Antibody substitutions against a bacterial CdiA-CT RNase A domain

The starting design is an antibody Fv that sits across strands, loops and helices of a CdiA-CT RNase A domain-containing protein from Actinomycetes. Every structure and binding outcome here is a computational prediction, not a measurement.

Target: MLAGKTPVLVHNSNCNLAQHEAAGGHAIARLVGKTDAELAARNIRYSSTFTDLAAAERATGGNLAANQGQVSQWLSGNGRRLVINGPMSAADGRVYERATQSILSPSGVTTVLQRNPSMPNGYHIVTSYPSP

Starting design: VH: DVQLQESGPSLVKPSQTLSLTCSVTGDSISNGIWSWIRKFPGNRLEYMGYVYDSDAEYYNPSLKSRISITRDTSKNQYYLDLNSVTTEDTATYYCANHHGEYWGQGTLVTVSA VL: DIVLTQSPATLSVTPGNSVSLSCRASQSVSKNLHWYQQKSHESPRLLIKYASILESGIPSRFSGSGSGTDFTLSINSVETEDFGMYFCQQDYQEPYTFGGGTKLEIK

Computed backbone of the complex, before any changes:
Amino acid sequence: MLAGKTPVLVHNSNCNLAQHEAAGGHAIARLVGKTDAELAARNIRYSSTFTDLAAAERATGGNLAANQGQVSQWLSGNGRRLVINGPMSAADGRVYERATQSILSPSGVTTVLQRNPSMPNGYHIVTSYPSP
Amino acid sequence: DVQLQESGPSLVKPSQTLSLTCSVTGDSISNGIWSWIRKFPGNRLEYMGYVYDSDAEYYNPSLKSRISITRDTSKNQYYLDLNSVTTEDTATYYCANHHGEYWGQGTLVTVSA
Amino acid sequence: DIVLTQSPATLSVTPGNSVSLSCRASQSVSKNLHWYQQKSHESPRLLIKYASILESGIPSRFSGSGSGTDFTLSINSVETEDFGMYFCQQDYQEPYTFGGGTKLEIK
Repeated sequence: MLAGKTPVLVHNSNCNLAQHEAAGGHAIARLVGKTDAELAARNIRYSSTFTDLAAAERATGGNLAANQGQVSQWLSGNGRRLVINGPMSAADGRVYERATQSILSPSGVTTVLQRNPSMPNGYHIVTSYPSP
Repeated sequence: DVQLQESGPSLVKPSQTLSLTCSVTGDSISNGIWSWIRKFPGNRLEYMGYVYDSDAEYYNPSLKSRISITRDTSKNQYYLDLNSVTTEDTATYYCANHHGEYWGQGTLVTVSA
Repeated sequence: DIVLTQSPATLSVTPGNSVSLSCRASQSVSKNLHWYQQKSHESPRLLIKYASILESGIPSRFSGSGSGTDFTLSINSVETEDFGMYFCQQDYQEPYTFGGGTKLEIK
């Protein structure tokens, strides 16, 4: 009898950010698990973070799935980068607003793709971030 | 507060290049995604394209190779160039951030001989 | 291209009454449907993002609903400052497109 077994959080098969980071992305290093002080230090209008890696992969994977048609169309062309947008759970991230020095809930996620023939799907994720 | 302001000519002759500047204050354009949108007579809006990094990442196919969107982070400005204009390019041109939170006031550009 | 068809083209309403504006997409845009207001001689103003999320600073009498192809903007108890043009916009698939607009005018 397996006492105390907790369901294992499984990475979304659409988004393995560690693999994309290895290919040249910076979403994990820049946009996962950041503190309010780290967000404020960026000194830009909005700076944001996913709460943890699972949240980042969930939001980014959802964005890729919701924009599957646009991604497929882009891959059949010759453009270098694609920006896609989609909704995300407000619980998966935070947005720091410089003007008010306050935290907003994200209303969406913005993901930037770059064409990369060496990746299984033909692209890597350059960045992904909660948007206000 | 973030503000955007379009500048450039209000009258352009057919076959010339329409060149507009968007000046951004209150935020750096270095980390944003910045767009051009135009509104034709008759209230039809067209999304023209956007720039994320050094050069545009997207142009509307209806504009094909006539359009260029570029930026200059040292001036905190980004630009629209539309080549070979015709009278059908007469519109009010807006700069805006990608998410539509901030818009310039718009500038009417008339293309006529 | 994803065509957004807005109806009606013009909607006349007496202040205090409620209205609903329709936006229908030619193919699914998931939740990637946004609503803008544009008054005469003004720039577009974002009202609703991702079908149903109210933009900061927008009065709560505005609301949005829908997913996929059929979307609705609702205005409860229309006020005189609400008259103008309303546009839906999709950013699900490039080229990003706008609807043709609904003119909200005083009856």

H: and L: mark the antibody's heavy and light chains, each numbered sequentially, and unprefixed residues belong to the target. The heavy chain meets Arg45 in a loop and Arg81 and Val83 on a strand. The light chain covers Asn85, Ser107 and the helix bearing Ala66 and Gln70. Each variant is made from, and compared with, the best design so far.

1. Problem: What happens when L:Gln93 in CDR-L3 changes to Trp? Solution: The substitution is predicted to be harmless, with no clear benefit. Glutamine only grazes Gly69, Gln70 and Gln73, whereas tryptophan rests against Gly69. L:Asn32 gains a hydrogen bond to Asn67, but L:Tyr50 leaves Ser107 and Gly108, so gains and losses may cancel. The starting design stays.

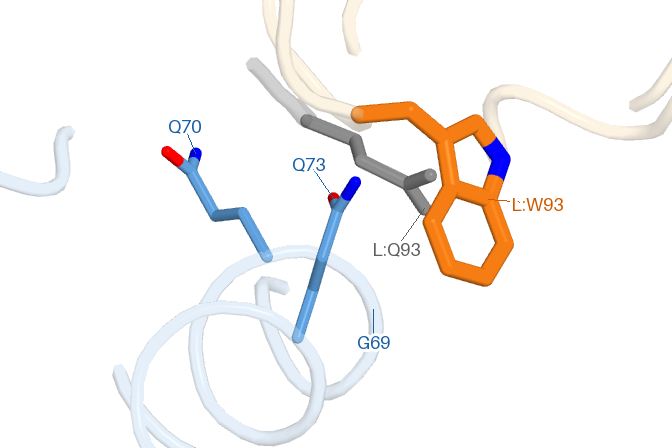
L:Gln93 to Trp beside Gly69, Gln70 and Gln73, with the old side chain gray, the new one orange and target residues blue. These views use one predicted model apiece and draw its polar contacts as dashes; the description keeps to bonds found in a majority of the models.

2. Problem: How does L:Ile53 to Lys, in CDR-L2, fare? Solution: Predicted affinity falls. Lysine keeps isoleucine's packing on Ser107 and adds hydrogen bonds to the backbones of Met88 and Ser107. These may not repay the cost of stripping water from a charged group. Isoleucine remains.

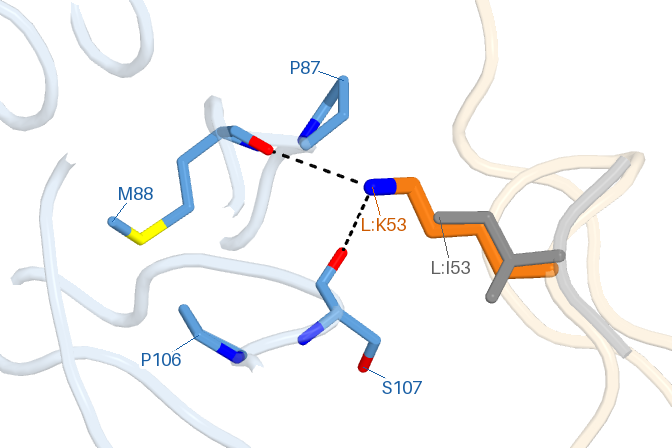
L:Ile53 to Lys near Pro87, Met88, Pro106 and Ser107.

3. Problem: What follows from H:Ile33 to Leu in CDR-H1 with H:Tyr50 to Gly in CDR-H2? Solution: Computed binding goes down sharply, and no reliable complex emerges. Both original residues pack against Val83, and the tyrosine also hydrogen-bonds to its backbone. Removing the ring while reshaping its neighbour probably dismantles this hydrophobic patch. Neither substitution is kept.

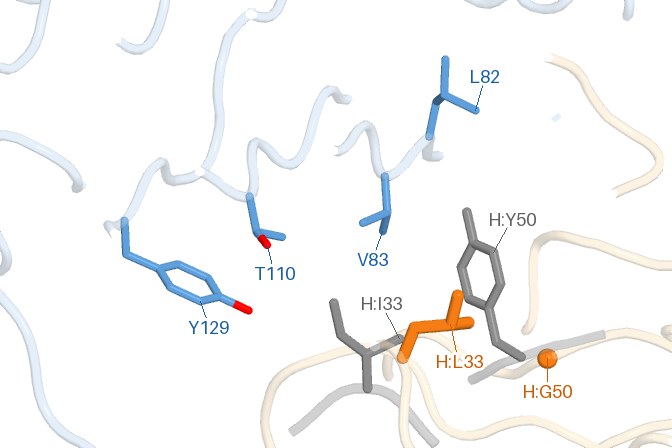
H:Ile33 to Leu and H:Tyr50 to Gly around Leu82, Val83, Thr110 and Tyr129.

4. Problem: What about L:Asn32 to Ala in CDR-L1 with L:Tyr96 to Met in CDR-L3? Solution: The pair is predicted to be very harmful, leaving the placement uncertain. The original side chains hydrogen-bond to the backbones of Asn85 and Val83, respectively. Neither replacement has an equivalent donor, which may loosen the hold on that strand. Both are dropped.

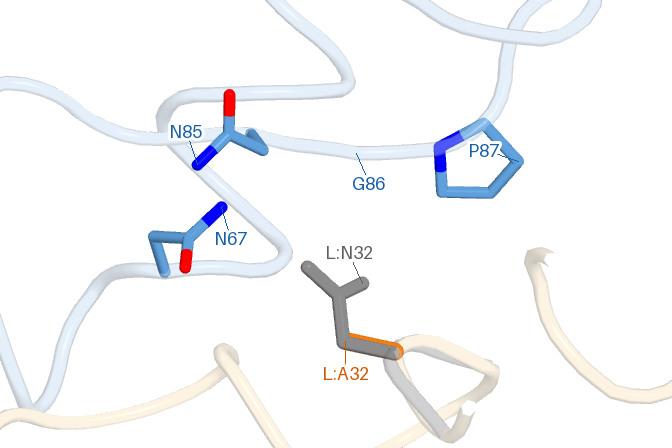
L:Asn32 to Ala, overlaid on the earlier pose, near Asn67, Asn85, Gly86 and Pro87.

5. Problem: How does CDR-L3 take L:Asp91 to Glu with L:Tyr96 to Ser? Solution: Predicted affinity falls steeply, with no dependable docking. The aspartate only brushes Asn67, Gln70 and Asn85. Serine is probably too short to reach the Val83 backbone as tyrosine does, though the longer glutamate could also cause crowding. The starting design stands.

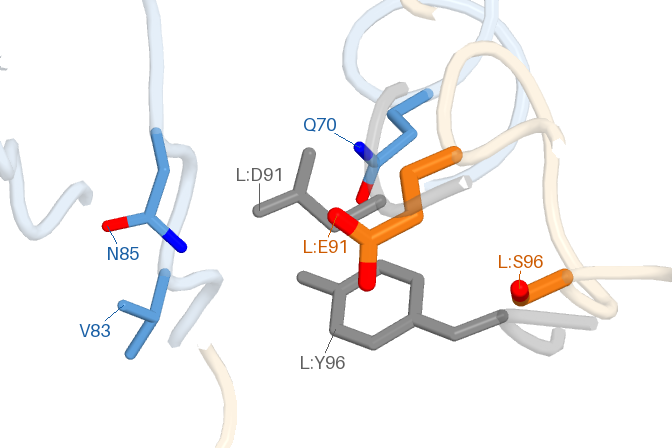
L:Asp91 to Glu and L:Tyr96 to Ser near Gln70, Val83 and Asn85.

6. Problem: What comes of H:Tyr52 to Gly in CDR-H2 with L:Ser30 to Asn in CDR-L1? Solution: Computed binding goes down. Asparagine turns a faint contact with Ala66 into a hydrogen bond to its backbone. However, glycine gives up tyrosine's packing on Val112, and H:Asp53 loses its salt bridge to Arg81. The ring may help position its loop. The pair is discarded.

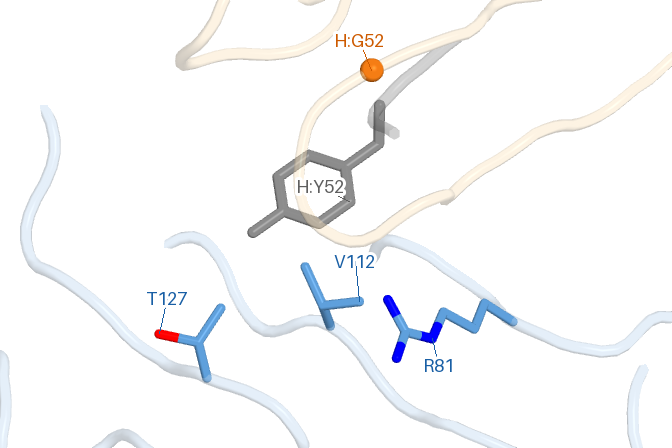
H:Tyr52 to Gly near Arg81, Val112 and Thr127.

7. Problem: Suppose H:Asp53 in CDR-H2 changes to Glu and H:Tyr102 in CDR-H3 to His? Solution: This is predicted to be harmful. Glutamate preserves the Arg81 salt bridge, but histidine hardly reaches Arg45, where tyrosine packs and hydrogen-bonds. H:Gly26 also loses its backbone bond to Arg98. Poorer coverage of Arg45 is a plausible cause, and neither change stays.

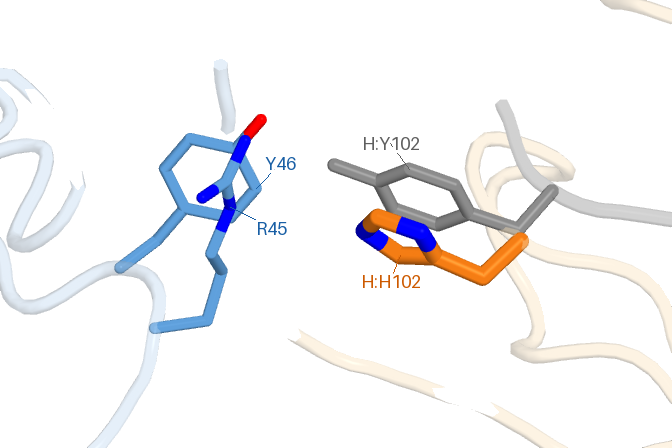
H:Tyr102 to His beside Arg45 and Tyr46.

8. Problem: What does L:Tyr92 to Lys do in CDR-L3? Solution: Predicted affinity rises. Lysine retains the hydrogen bonds to Ala66 and Gln70 and adds one to Asn67, suggesting that a flexible donor suits this polar helix. Salt bridges also appear from H:Asp1 to Arg98 and from H:Asp55 to Arg80, although hydrogen bonds to Thr110 and Val83 disappear. This becomes the best design so far.

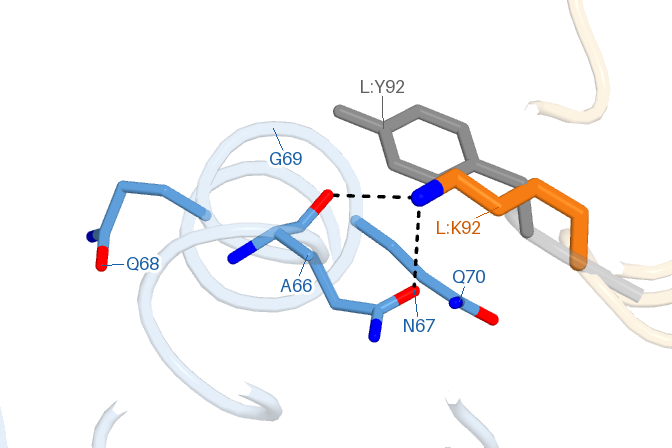
L:Tyr92 to Lys along Ala66, Asn67, Gln68, Gly69 and Gln70.

9. Problem: What if H:Asp53 changes to Ser and L:Lys92 returns to Tyr? Solution: Computed binding goes down. Serine cannot form the Arg81 salt bridge, tyrosine lacks the Asn67 hydrogen bond, and H:Asp55 parts from Arg80. The reversal undoes an earlier gain, so serine's own cost is unclear. Aspartate and lysine stay.

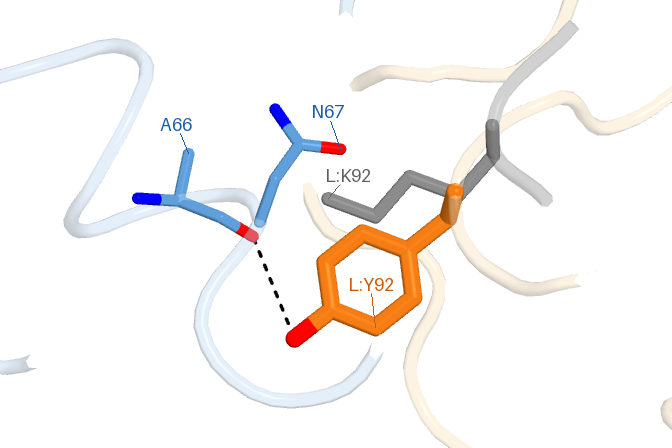
L:Lys92 to Tyr beside Ala66 and Asn67.

10. Problem: How does H:Glu101 to Asp in CDR-H3 combine with L:Gln93 to Trp? Solution: The combination is predicted to be helpful. The shorter acid eases away from Tyr46, while tryptophan turns glancing contacts into packing across Gly69, Gln70 and Gln73. Glycine plausibly leaves room for the broad ring. Yet tryptophan alone made no clear difference in the starting design, so its benefit may depend on L:Lys92, or the aspartate may be responsible. Both substitutions carry forward.

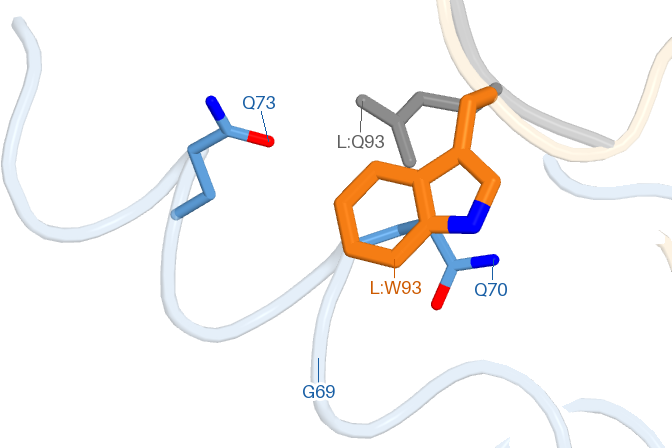
L:Gln93 to Trp against Gly69, Gln70 and Gln73.

11. Problem: What is the effect of H:Asp27 to Asn in CDR-H1? Solution: Predicted affinity falls. Asparagine still touches Ile44 and hydrogen-bonds to the Arg45 backbone, but no longer packs on Arg45. Since the two side chains are similar in shape, negative charge probably matters near Arg45 and Arg98. Aspartate is retained.

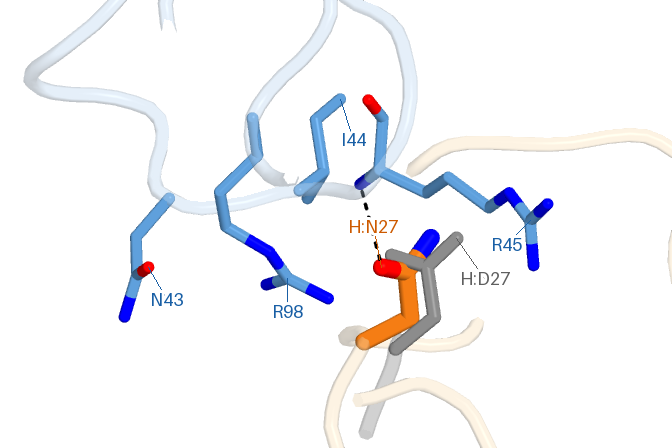
H:Asp27 to Asn among Asn43, Ile44, Arg45 and Arg98.

12. Problem: What results from H:Asp27 to Arg with H:Asp53 to Leu? Solution: Computed binding goes down a long way, and no trustworthy pose remains. One aspartate lies against Ile44 and Arg45, and the other pairs with Arg81. The variant removes both acids and puts a positive charge near Arg45, probably trading attraction for repulsion. It is set aside.

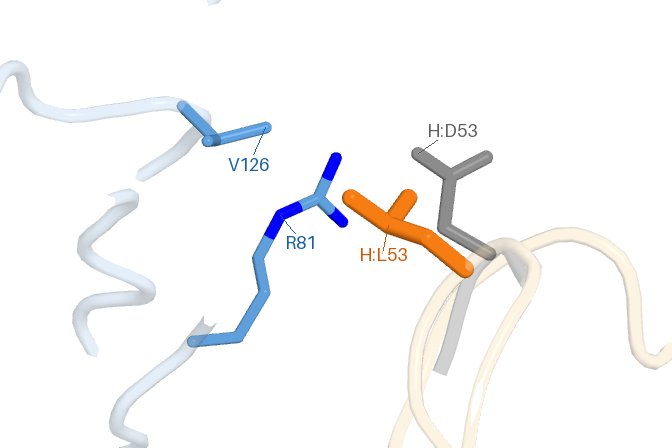
H:Asp53 to Leu, overlaid on the earlier pose, near Arg81 and Val126.

13. Problem: How does H:Asp27 to Leu fare alongside L:Asn32 to Ala? Solution: Predicted affinity falls drastically, and the complex cannot be placed with confidence. These nonpolar side chains cannot supply the original hydrogen bonds to the Arg45 and Asn85 backbones. Either loss could be responsible, and neither substitution is adopted.

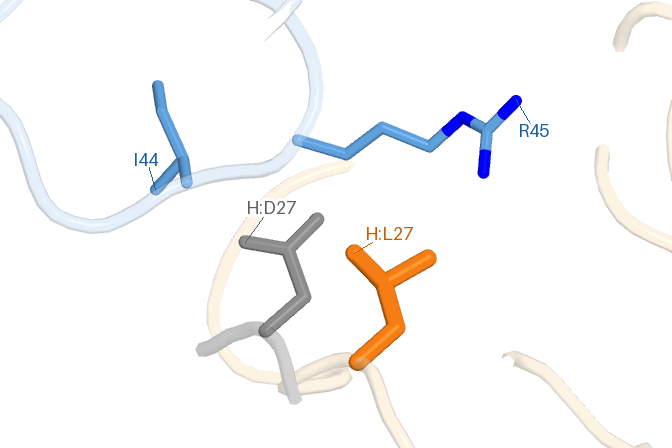
H:Asp27 to Leu beside Ile44 and Arg45.

14. Problem: And H:Asp27 to Ile on its own? Solution: It is predicted to be severely harmful, with no settled binding pose. Isoleucine offers neither aspartate's charge nor its side-chain hydrogen bond to the Arg45 backbone, and its branching may fit poorly. One substitution here suffices to upset the modelled interface, so aspartate stays.

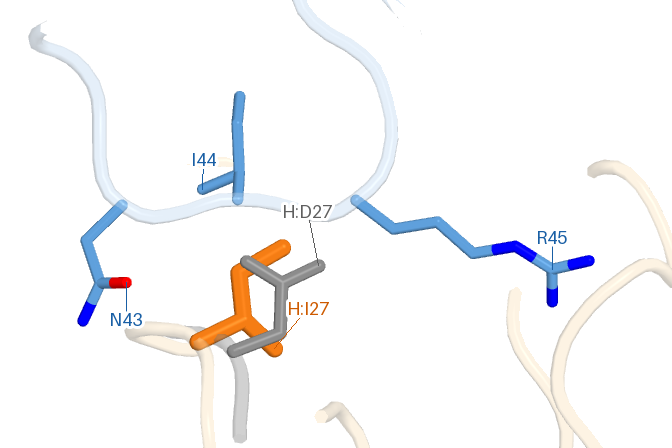
H:Asp27 to Ile near Asn43, Ile44 and Arg45.

15. Problem: What happens with H:Tyr102 to Met and L:Asp91 to Asn? Solution: Computed binding goes up. Methionine packs on Arg45 as tyrosine does, and asparagine keeps the packing and backbone hydrogen bond with Asn85. Elsewhere, salt bridges form from H:Asp1 to Arg45 and from H:Asp27 to Arg98, while H:His99 shifts from Tyr129 and Ser131 to Pro132. Flexible methionine may let these charges settle together, but the two substitutions' effects cannot be separated. Both join the best design so far.

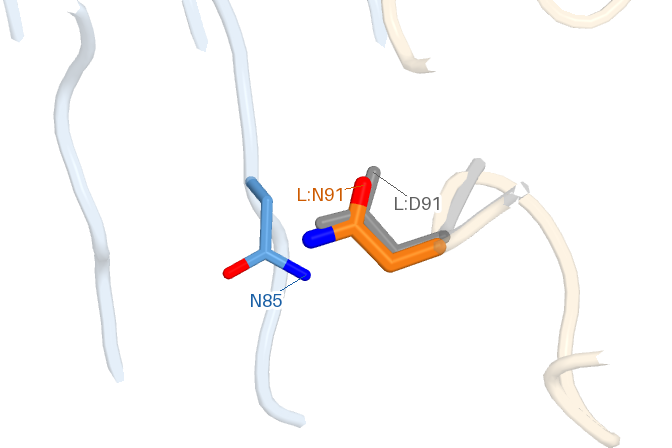
L:Asp91 to Asn beside Asn85.

16. Problem: Where do H:Asp27 to Phe and H:Tyr50 to Leu lead? Solution: Predicted affinity falls. Leucine maintains the packing on Val83. Phenylalanine holds only Ile44, giving up aspartate's bonds to Arg45 and Arg98, and neighbouring residues also release those arginines. That loss is the likelier cause, although the contacts do not explain why this variant fares less badly than the isoleucine one. Both changes are dropped.

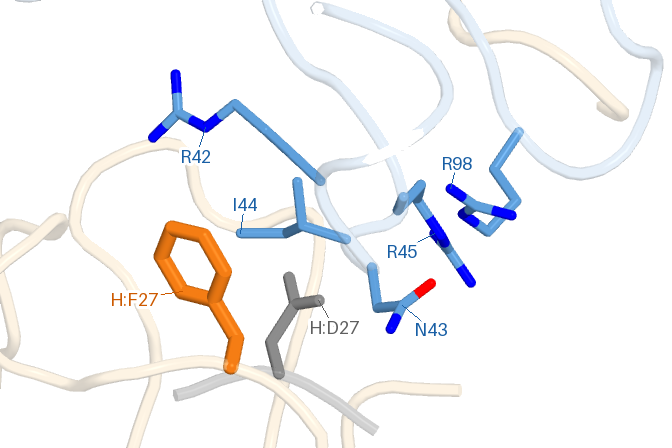
H:Asp27 to Phe near Arg42, Asn43, Ile44, Arg45 and Arg98.

17. Problem: What about H:Asp55 to Tyr in CDR-H2 with H:Met102 back to Tyr? Solution: The pair is predicted to be harmful. H:Tyr55 loses aspartate's contact with Arg80. H:Tyr102 adds a hydrogen bond to Arg45 and packing on Tyr46, but H:Asp101 stops packing on Tyr46 and the bridge from H:Asp27 to Arg98 breaks. The ring may disturb its neighbours, though either substitution could contribute. Neither is kept.

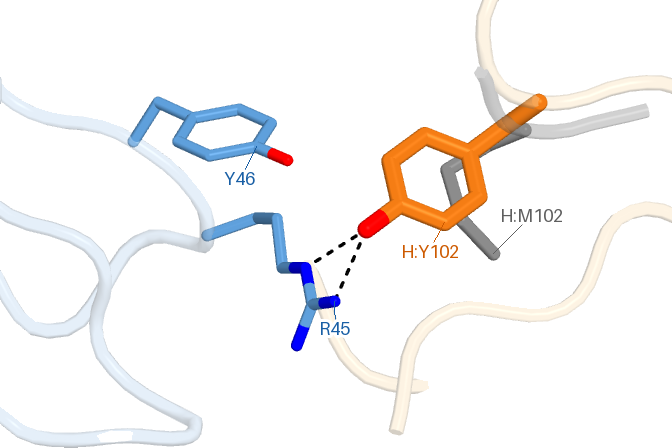
H:Met102 to Tyr beside Arg45 and Tyr46.

The best design overall is variant 15, which carries H:Asp101, H:Met102, L:Asn91, L:Lys92 and L:Trp93. Its predicted affinity is far above the starting design's, and its interface is modelled with confidence.

Final design: VH: DVQLQESGPSLVKPSQTLSLTCSVTGDSISNGIWSWIRKFPGNRLEYMGYVYDSDAEYYNPSLKSRISITRDTSKNQYYLDLNSVTTEDTATYYCANHHGDMWGQGTLVTVSA VL: DIVLTQSPATLSVTPGNSVSLSCRASQSVSKNLHWYQQKSHESPRLLIKYASILESGIPSRFSGSGSGTDFTLSINSVETEDFGMYFCQQNKWEPYTFGGGTKLEIK

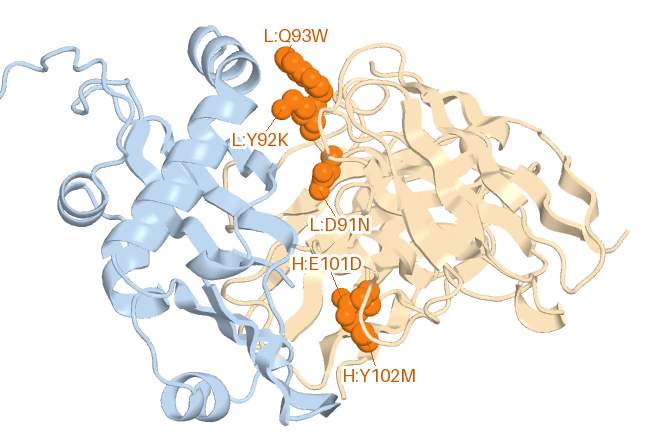
The final complex, with the target pale blue, the binder pale orange and side chains that differ from the start as orange spheres.

The predictions favor a binder that meets this target's arginines with acids. The clearest case is H:Asp27, near Arg45 and Arg98, where even asparagine lowers computed binding. H:Asp1 and H:Asp101 join that network in the final model, H:Met102 packs against Arg45, and H:Asp53 pairs with Arg81.

Along the strands, they favor hydrophobic bulk at H:Ile33, H:Tyr50 and H:Tyr52 over Val83 and Val112, and hydrogen-bonding side chains at L:Asn32 and L:Tyr96 by Asn85, although this evidence comes from paired substitutions. At the helix bearing Asn67 and Gln70, they favor a long, flexible donor at L:Lys92, with room for L:Trp93 beside it.

They argue against removing the acids that face arginines, cutting the interface tyrosines down to glycine or serine, and replacing L:Ile53 with lysine, where extra hydrogen bonds still come with lower predicted affinity.